# Side-chain replacements in a nanobody designed against a zinc-binding CMP/dCMP deaminase

The starting design was a 113-residue nanobody (VHH) modelled against a zinc-binding CMP/dCMP deaminase, or possibly one domain of that protein. All structures and binding outcomes described here came from prediction, and none was measured.

Target sequence: METDTGFKAALEEAQKGSDEGGVPIGAALVAADGKVLGRGHNMRIQKSSATLHAEISALENAGRLSAASYRGATMYTTLSPCDMCTGACIMYKIKRVVIGMILPAFSLLPC

Starting nanobody sequence: QVQLQESGGGLVQPGGSLRLSCAASGTTLFTYGNGWYRQAPGKERELVASIWIYGITLYAESVEGRFTISRDNVKNTLYLQMNSLKPEDTAMYYCRDLIYNSWGQGTQVTVSS

Co-folded model of the target and the binder:
């Protein structure tokens, strides 16, 4: 059930991003005990930012947490992370990433 | 590109039920995320319900427990089952495909005595 809660949070963010007129991609960082540490969505359109992807938004919205807080955490994302977002997860030592869909969805989205 | 057509709206008494349908054509893509939205006169368009990958659904608080969104990928059709309708549900209802950002023309739902 941990997967359902974190993944639902990521989907809620994807919905929010879409309703703001942005790219419908969301993410949520969930602690080992199931608590949502941070969540966010792609802000490319909203903030004119090529790098503020859903995963990056979730990490920033979690704030500055102790290293122990990230231990055993899971990053939920509605679409597979790019190399930048994967690198961010590595830097934070987040070893588990749950991905909703793996496809070239960006080729179908208006940019 | 996806073309969307809603149907199933109408006039109904409070407490009644309606089932809205949204037929998609062009390409077959109700896989990532689809939603129903509504707009009452003088109000902003609001999300009613959405259905995402793996059949995961999201509902506005005002309709949770009364409305059910579903999707038939064989028929390429999105549905909204609306039960226990209230006058506050009166609105033009639109379907939307989130990946193509496509909208239908809308179907009117009117709930009155």

Residues are numbered sequentially along each chain, without an antibody numbering scheme.

The nanobody lay along a target helix and reached into the neighbouring loops. From CDR2, Trp52, Ile53, Tyr54, Ile56 and Leu58 covered the helical stretch between target Phe7 and Gln15. Binder Tyr37, Ser50 and Arg96 made hydrogen bonds to the polar part of that helix, around target Gln15, Ser18 and Asp19. Tyr32 of CDR1 sat among the target loops, and Ile99 of CDR3 rested against target Leu109.

## Trial 1. Arg96 to Trp

Binder Arg96, in CDR3, formed a hydrogen bond with target Ser18. With Trp in its place, predicted binding deteriorated relative to the starting design. The variant could not be positioned reliably on the target. A rigid indole probably could not reproduce the reach and hydrogen bonding of arginine at this polar site.

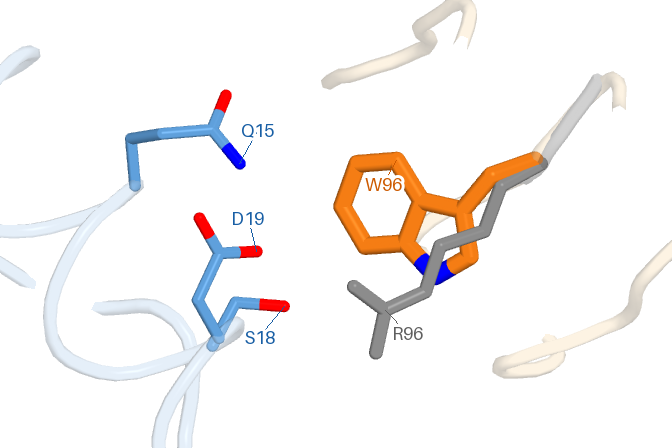
Arg96 to Trp near target Gln15, Ser18 and Asp19, overlaid on the earlier pose, with the old side chain in gray, the new one in orange and target residues in blue. In every panel, a dashed line is a polar contact in that particular model; a bond that most other predictions lack is treated as absent in the text.

## Trial 2. Ser50 to Ala

Binder Ser50, in CDR2, was hydrogen-bonded to target Gln15. The consequence of replacing it with Ala was weakened predicted binding, and no dependable pose emerged. Alanine is essentially serine without its hydroxyl, so the bond to Gln15 was the likely loss.

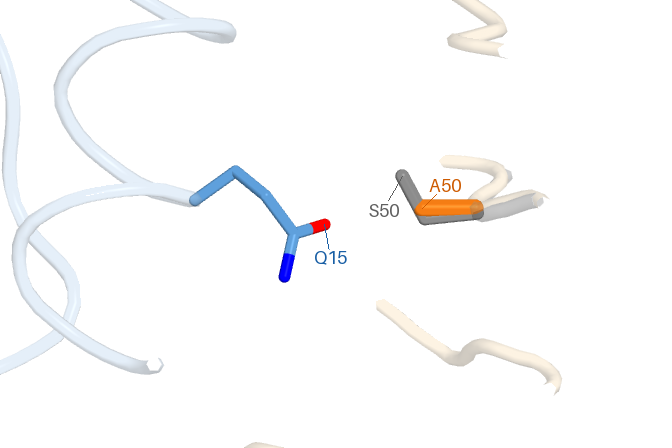
Ser50 to Ala beside target Gln15, overlaid on the earlier pose.

## Trial 3. Tyr32 to Arg

Binder Tyr32 lay against target Pro24, Thr78, Leu79 and Met101, with hydrogen bonds to Thr78 and the Pro24 backbone. The Arg variant, built from the starting design, was predicted to be the weaker binder. Its placement was uncertain. Arginine can donate hydrogen bonds, but a flexible, charged chain was presumably a poor substitute for a ring in this largely nonpolar pocket.

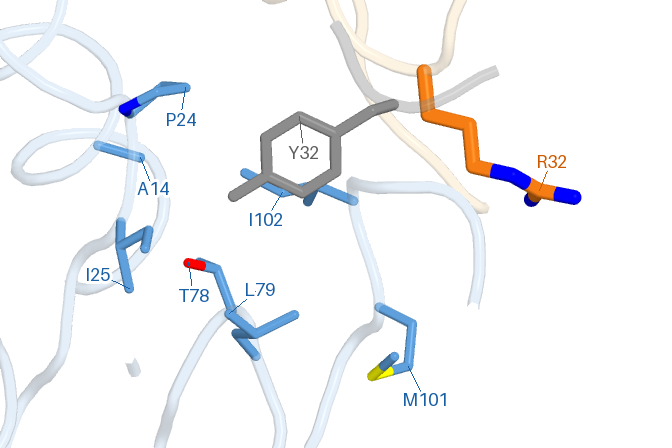
Tyr32 to Arg among target Pro24, Thr78, Leu79 and Met101.

## Trial 4. Tyr54 to Trp

Binder Tyr54, in CDR2, packed against target Phe7 and formed a hydrogen bond with the Gly100 backbone. On replacement with Trp, predicted binding fell below that of the starting design. No convincing complex was obtained. The larger ring system may have been unable to fit beside Phe7 while also reaching the backbone.

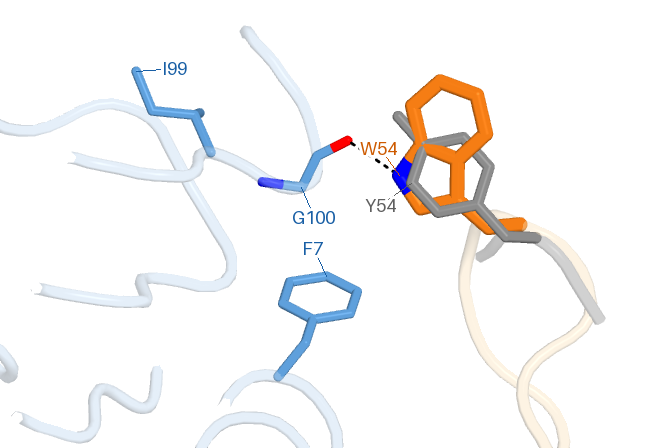
Tyr54 to Trp near target Phe7, Ile99 and Gly100.

## Trial 5. Ile99 to Met

Binder Ile99, in CDR3, rested on target Leu109. Replacing it with Met greatly strengthened predicted binding, and the variant became the best design so far. Met99 only grazed target Leu103, so the contacts did not explain the size of the gain. An unbranched, flexible side chain may have adapted more easily to this leucine-rich loop.

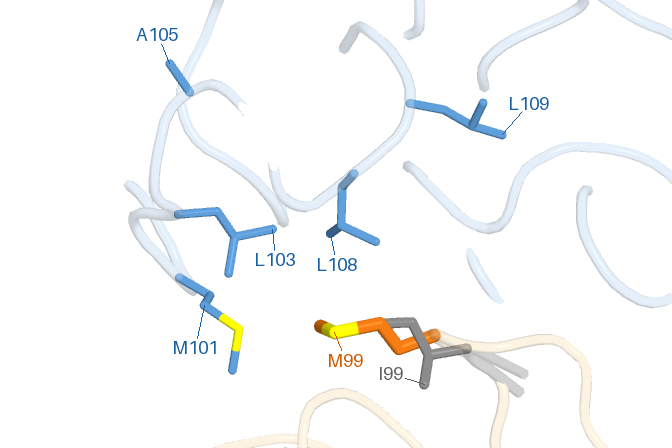
Ile99 to Met near target Met101, Leu103, Leu108 and Leu109.

## Trial 6. Tyr32 to Phe and Leu58 to Val

Binder Tyr32 occupied its pocket beside target Pro24 and Thr78, while Leu58, in CDR2, lay on target Glu12 and Gln15. The variant with Phe32 and Val58 was built from the best design so far and was predicted to be much the weaker binder. It had no reliable pose. Removing the hydroxyl and shortening the helix-facing side chain could both have contributed, and this trial could not separate them.

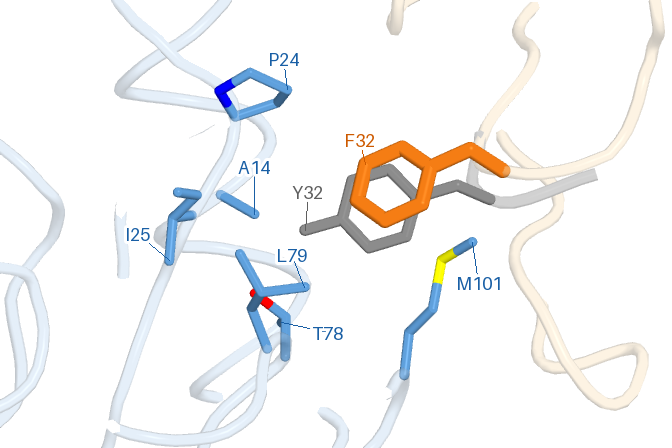
Tyr32 to Phe, one of the paired replacements, among target Pro24, Thr78, Leu79 and Met101.

## Trial 7. Leu98 to Ile

Binder Leu98, in CDR3, made only glancing contact with target Gln15, Ser18 and Pro24. With Ile there, predicted binding improved over the best design so far, and the replacement was kept alongside Met99. Ile98 packed against Pro24, and binder Ile53 regained contact with target Met101. Moving the branch closer to the backbone apparently presented a better nonpolar surface to the proline ring.

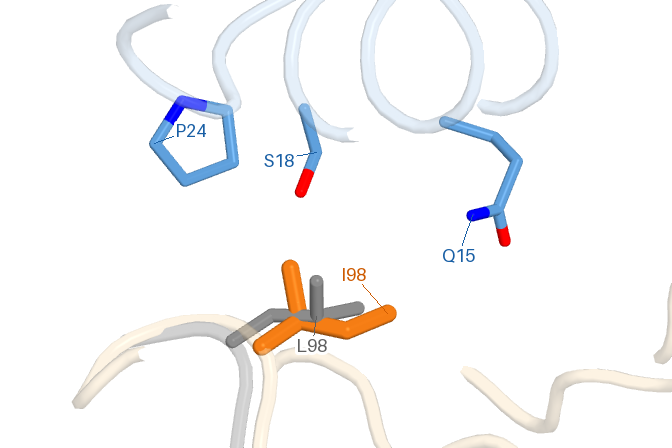
Leu98 to Ile near target Gln15, Ser18 and Pro24.

## Trial 8. Ile53 to Met

Binder Ile53, in CDR2, contacted target Phe7, Gly100 and Met101. The consequence of replacing it with Met was strengthened predicted binding, and Met53 was carried forward. It kept Phe7 and Gly100 and reached Leu11 in place of Met101, although binder Trp52 lost a hydrogen bond to target Gln15. The longer, more flexible side chain may have better filled the space between helix and loop.

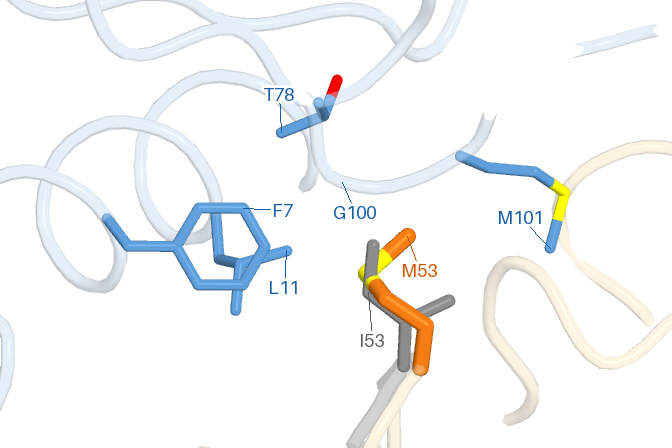
Ile53 to Met among target Phe7, Leu11, Gly100 and Met101.

## Trial 9. Tyr32 to His

Binder Tyr32 still combined ring packing with hydrogen bonds to target Pro24 and Thr78. The His variant, made from the best design so far, was predicted to bind far more weakly. His32 retained only the contact with target Met101, which binder Phe30 no longer packed against. The smaller, more polar ring was probably too short to reach the hydrogen-bonding partners of tyrosine.

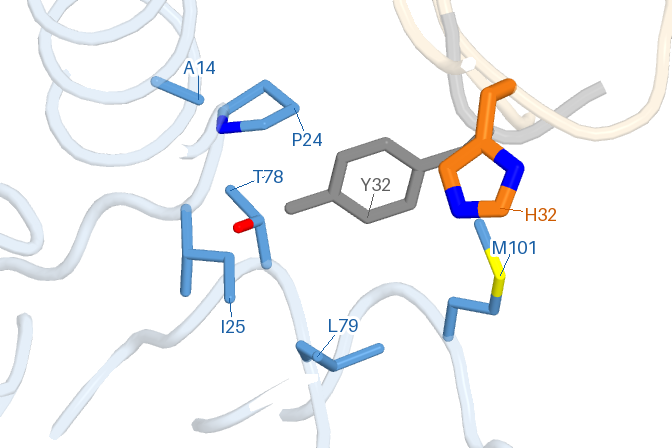
Tyr32 to His among target Pro24, Thr78, Leu79 and Met101.

## Trial 10. Tyr32 to Gly

Replacing binder Tyr32 with Gly removed the side chain that lay against target Pro24, Thr78, Leu79 and Met101. Predicted binding deteriorated sharply versus the best design so far. Gly32 scarcely reached Met101. Binder Phe30 lost its packing on that residue, and Met53 exchanged target Leu11 for Met101. The rearrangement apparently could not compensate for an empty pocket.

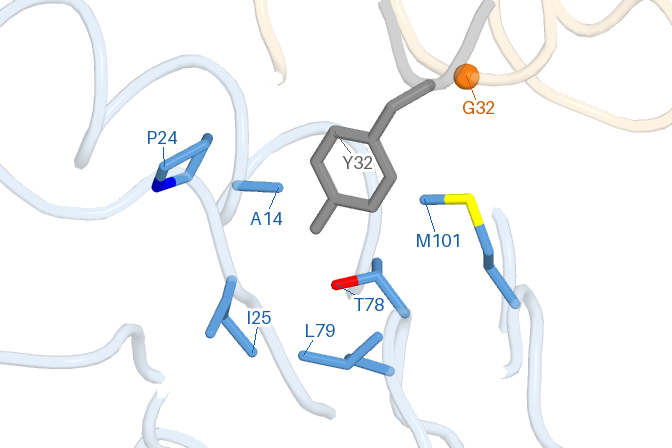
Tyr32 to Gly among target Pro24, Thr78, Leu79 and Met101.

## Trial 11. Tyr100 to Gly

Binder Tyr100, in CDR3, had no persistent contact with the target. Its replacement with Gly weakened predicted binding. Gly100 made no lasting contact either, but binder Phe30 and Met53 lost their packing on target Met101 and Leu11, respectively. The effect was probably indirect, since glycine can loosen a loop and disturb the way the whole binder sits.

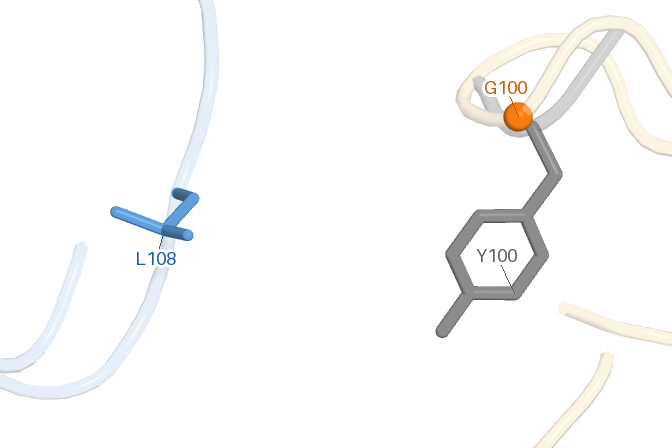
Tyr100 to Gly in the binder, near target Leu108.

## Trial 12. Leu58 to Lys

Binder Leu58 now lay across target Lys8, Glu12 and Gln15. The Lys variant was built from the best design so far and was predicted to be by far the weaker binder. No trustworthy pose was found. Although Glu12 offered an opposite charge, leucine had probably been covering the nonpolar stems of these helix side chains. Lysine would do that less well and might also be repelled by Lys8.

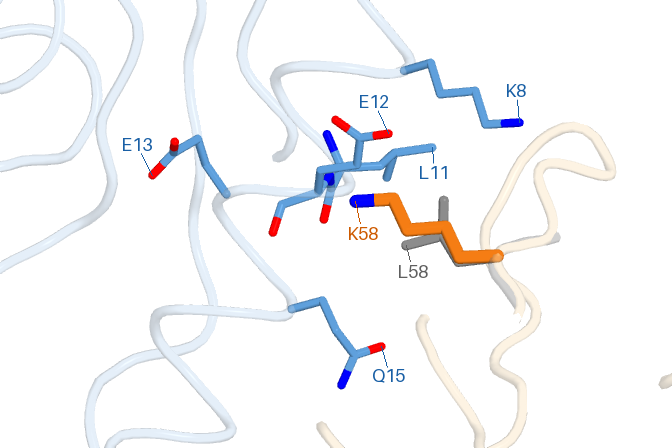
Leu58 to Lys near target Lys8, Leu11, Glu12 and Gln15, overlaid on the earlier pose.

## Trial 13. Tyr32 to Phe

Binder Tyr32, hydrogen-bonded to target Thr78 and the Pro24 backbone, was replaced with Phe, this time alone. Predicted binding declined relative to the best design so far. Phe32 still packed on Pro24 and Met101 but lost the hydrogen bonds and the contacts with Thr78 and Leu79. Binder Met53 also left target Leu11.

The decline was smaller than with His or Gly, suggesting that both the ring and its hydroxyl contributed. It was also smaller than in trial 6, which hinted at a cost from Val58, although the parent designs differed.

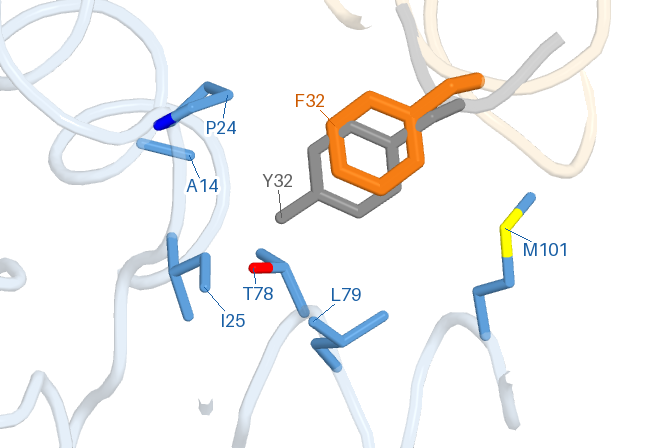
Tyr32 to Phe among target Pro24, Thr78, Leu79 and Met101.

## Trial 14. Gly55 to Asp

Binder Gly55, in CDR2, made no sustained contact with the target. Replacing it with Asp left predicted binding about the same, and the change was not kept. Asp55 also stayed clear of the target, which may explain why its charge was tolerated. Binder Phe30 lost its packing on target Met101, and Tyr54 its hydrogen bond to the target Gly100 backbone, with no evident penalty.

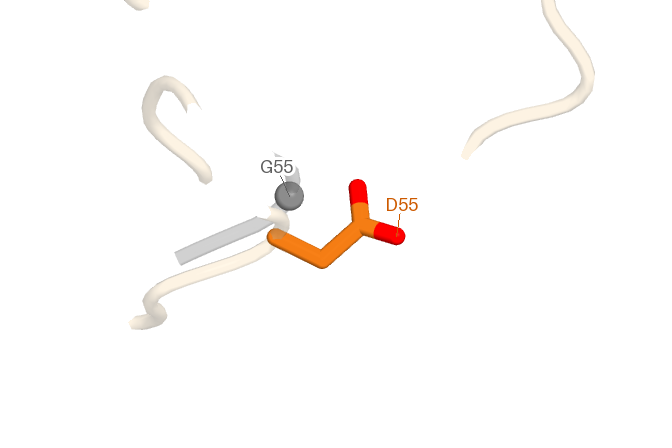
Gly55 to Asp, with no target residue close enough to be drawn.

## Trial 15. Phe30 to Met

Binder Phe30, in CDR1, packed against target Met101. The Met variant was predicted to be neither clearly stronger nor weaker than the best design so far, and Phe30 was retained. Met30 merely brushed target Met101 and Leu103, while binder Met99 gained packing on Leu103. Close packing from position 30 therefore appeared dispensable.

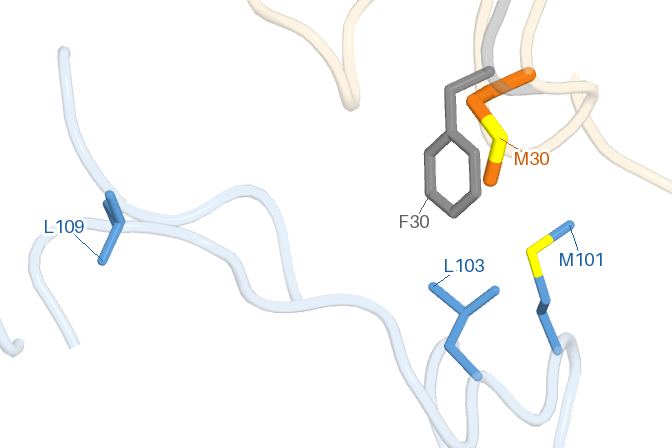
Phe30 to Met near target Met101, Leu103 and Leu109.

## Trial 16. Tyr32 to Asn

Binder Tyr32, seated among target Pro24, Thr78, Leu79 and Met101, was replaced with Asn. Predicted binding deteriorated markedly versus the best design so far. The variant could not be placed with confidence. A short amide presumably offered hydrogen-bonding groups without the length to deliver them or the surface to fill the pocket.

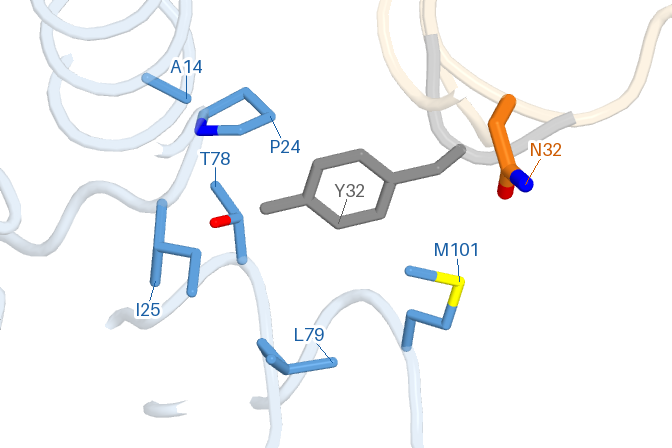
Tyr32 to Asn among target Pro24, Thr78, Leu79 and Met101.

## Trial 17. Phe30 to His and Thr57 to Pro

Binder Phe30 rested on target Met101, and Thr57, in CDR2, lightly touched target Lys8. The consequence of introducing His30 and Pro57 together was strengthened predicted binding, and both were carried forward.

Each new residue only skimmed the same partner as before. The added packing came elsewhere, with binder Tyr32 reaching target Leu109, Met53 reaching Met101 and Ile56 reaching Thr3. Proline may have stiffened CDR2, or histidine may have let CDR1 settle differently, but neither was tested alone.

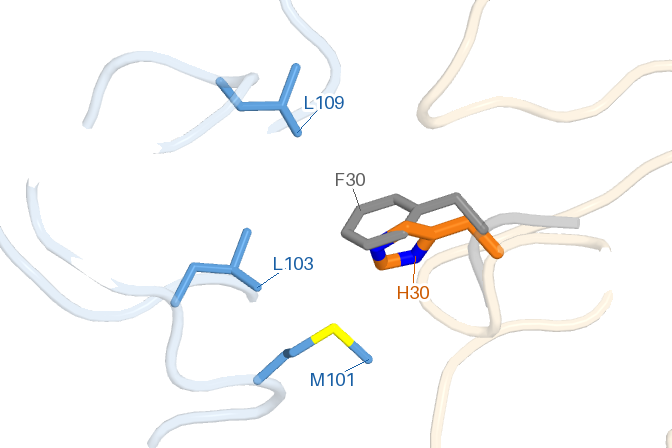
Phe30 to His, one of the paired replacements, near target Met101, Leu103 and Leu109.

## Trial 18. Leu58 to Ser

Binder Leu58 by now covered target Lys8, Leu11, Glu12 and Gln15. The Ser variant, built from the best design so far, was predicted to be much the weaker binder. It yielded no credible pose. Together with the Lys result, this suggested that the helix surface called for nonpolar bulk, which a small hydroxyl-bearing side chain could not supply.

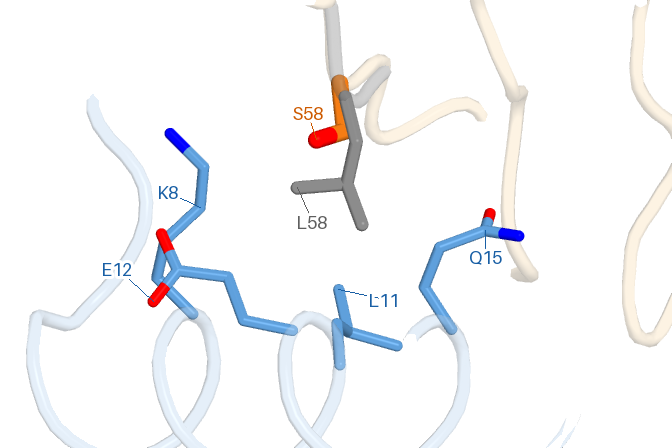
Leu58 to Ser near target Lys8, Leu11, Glu12 and Gln15, overlaid on the earlier pose.

## The final design

The best design overall came from trial 17 and carried Phe30 to His, Ile53 to Met, Thr57 to Pro, Leu98 to Ile and Ile99 to Met. It was predicted to bind far better than the starting design, and its interface was modelled with confidence. Binder Met99 now packed on target Leu108 and Leu109, and Tyr100 on Leu108.

Final nanobody sequence: QVQLQESGGGLVQPGGSLRLSCAASGTTLHTYGNGWYRQAPGKERELVASIWMYGIPLYAESVEGRFTISRDNVKNTLYLQMNSLKPEDTAMYYCRDIMYNSWGQGTQVTVSS

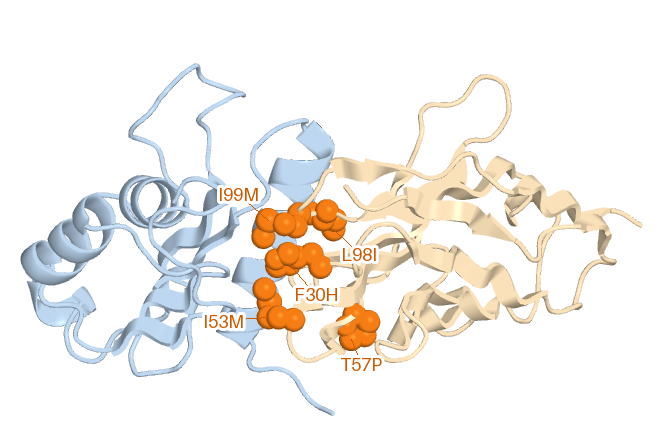
The whole final complex, with the target in pale blue, the binder in pale orange and the side chains that differ from the start as orange spheres.

## What the predictions favor against this target

The predictions favored tyrosine at binder position 32, where it filled the pocket formed by target Pro24, Thr78, Leu79 and Met101 and made hydrogen bonds within it. Along the helix, they favored Leu58 over the Lys8 to Gln15 surface, the Ser50 hydroxyl at Gln15 and Arg96 at Ser18. Tyr54 was preferred to Trp beside target Phe7 and Gly100. Binder Trp52, Ile56, Tyr37 and Leu47 also lined the helix but were not varied.

The gains traceable to single replacements came from reshaping side chains that were already nonpolar: Met99 at the leucine-rich loop, Ile98 at target Pro24 and Met53 beside target Phe7. Binder positions 30 and 55 were more tolerant, and His30 with Pro57 was supported only as a pair.

The changes to avoid, on these predictions, were any of the tested substitutes for Tyr32, a charged or small polar residue at 58, loss of the hydroxyl at 50, tryptophan at 54 or 96, and glycine at 100.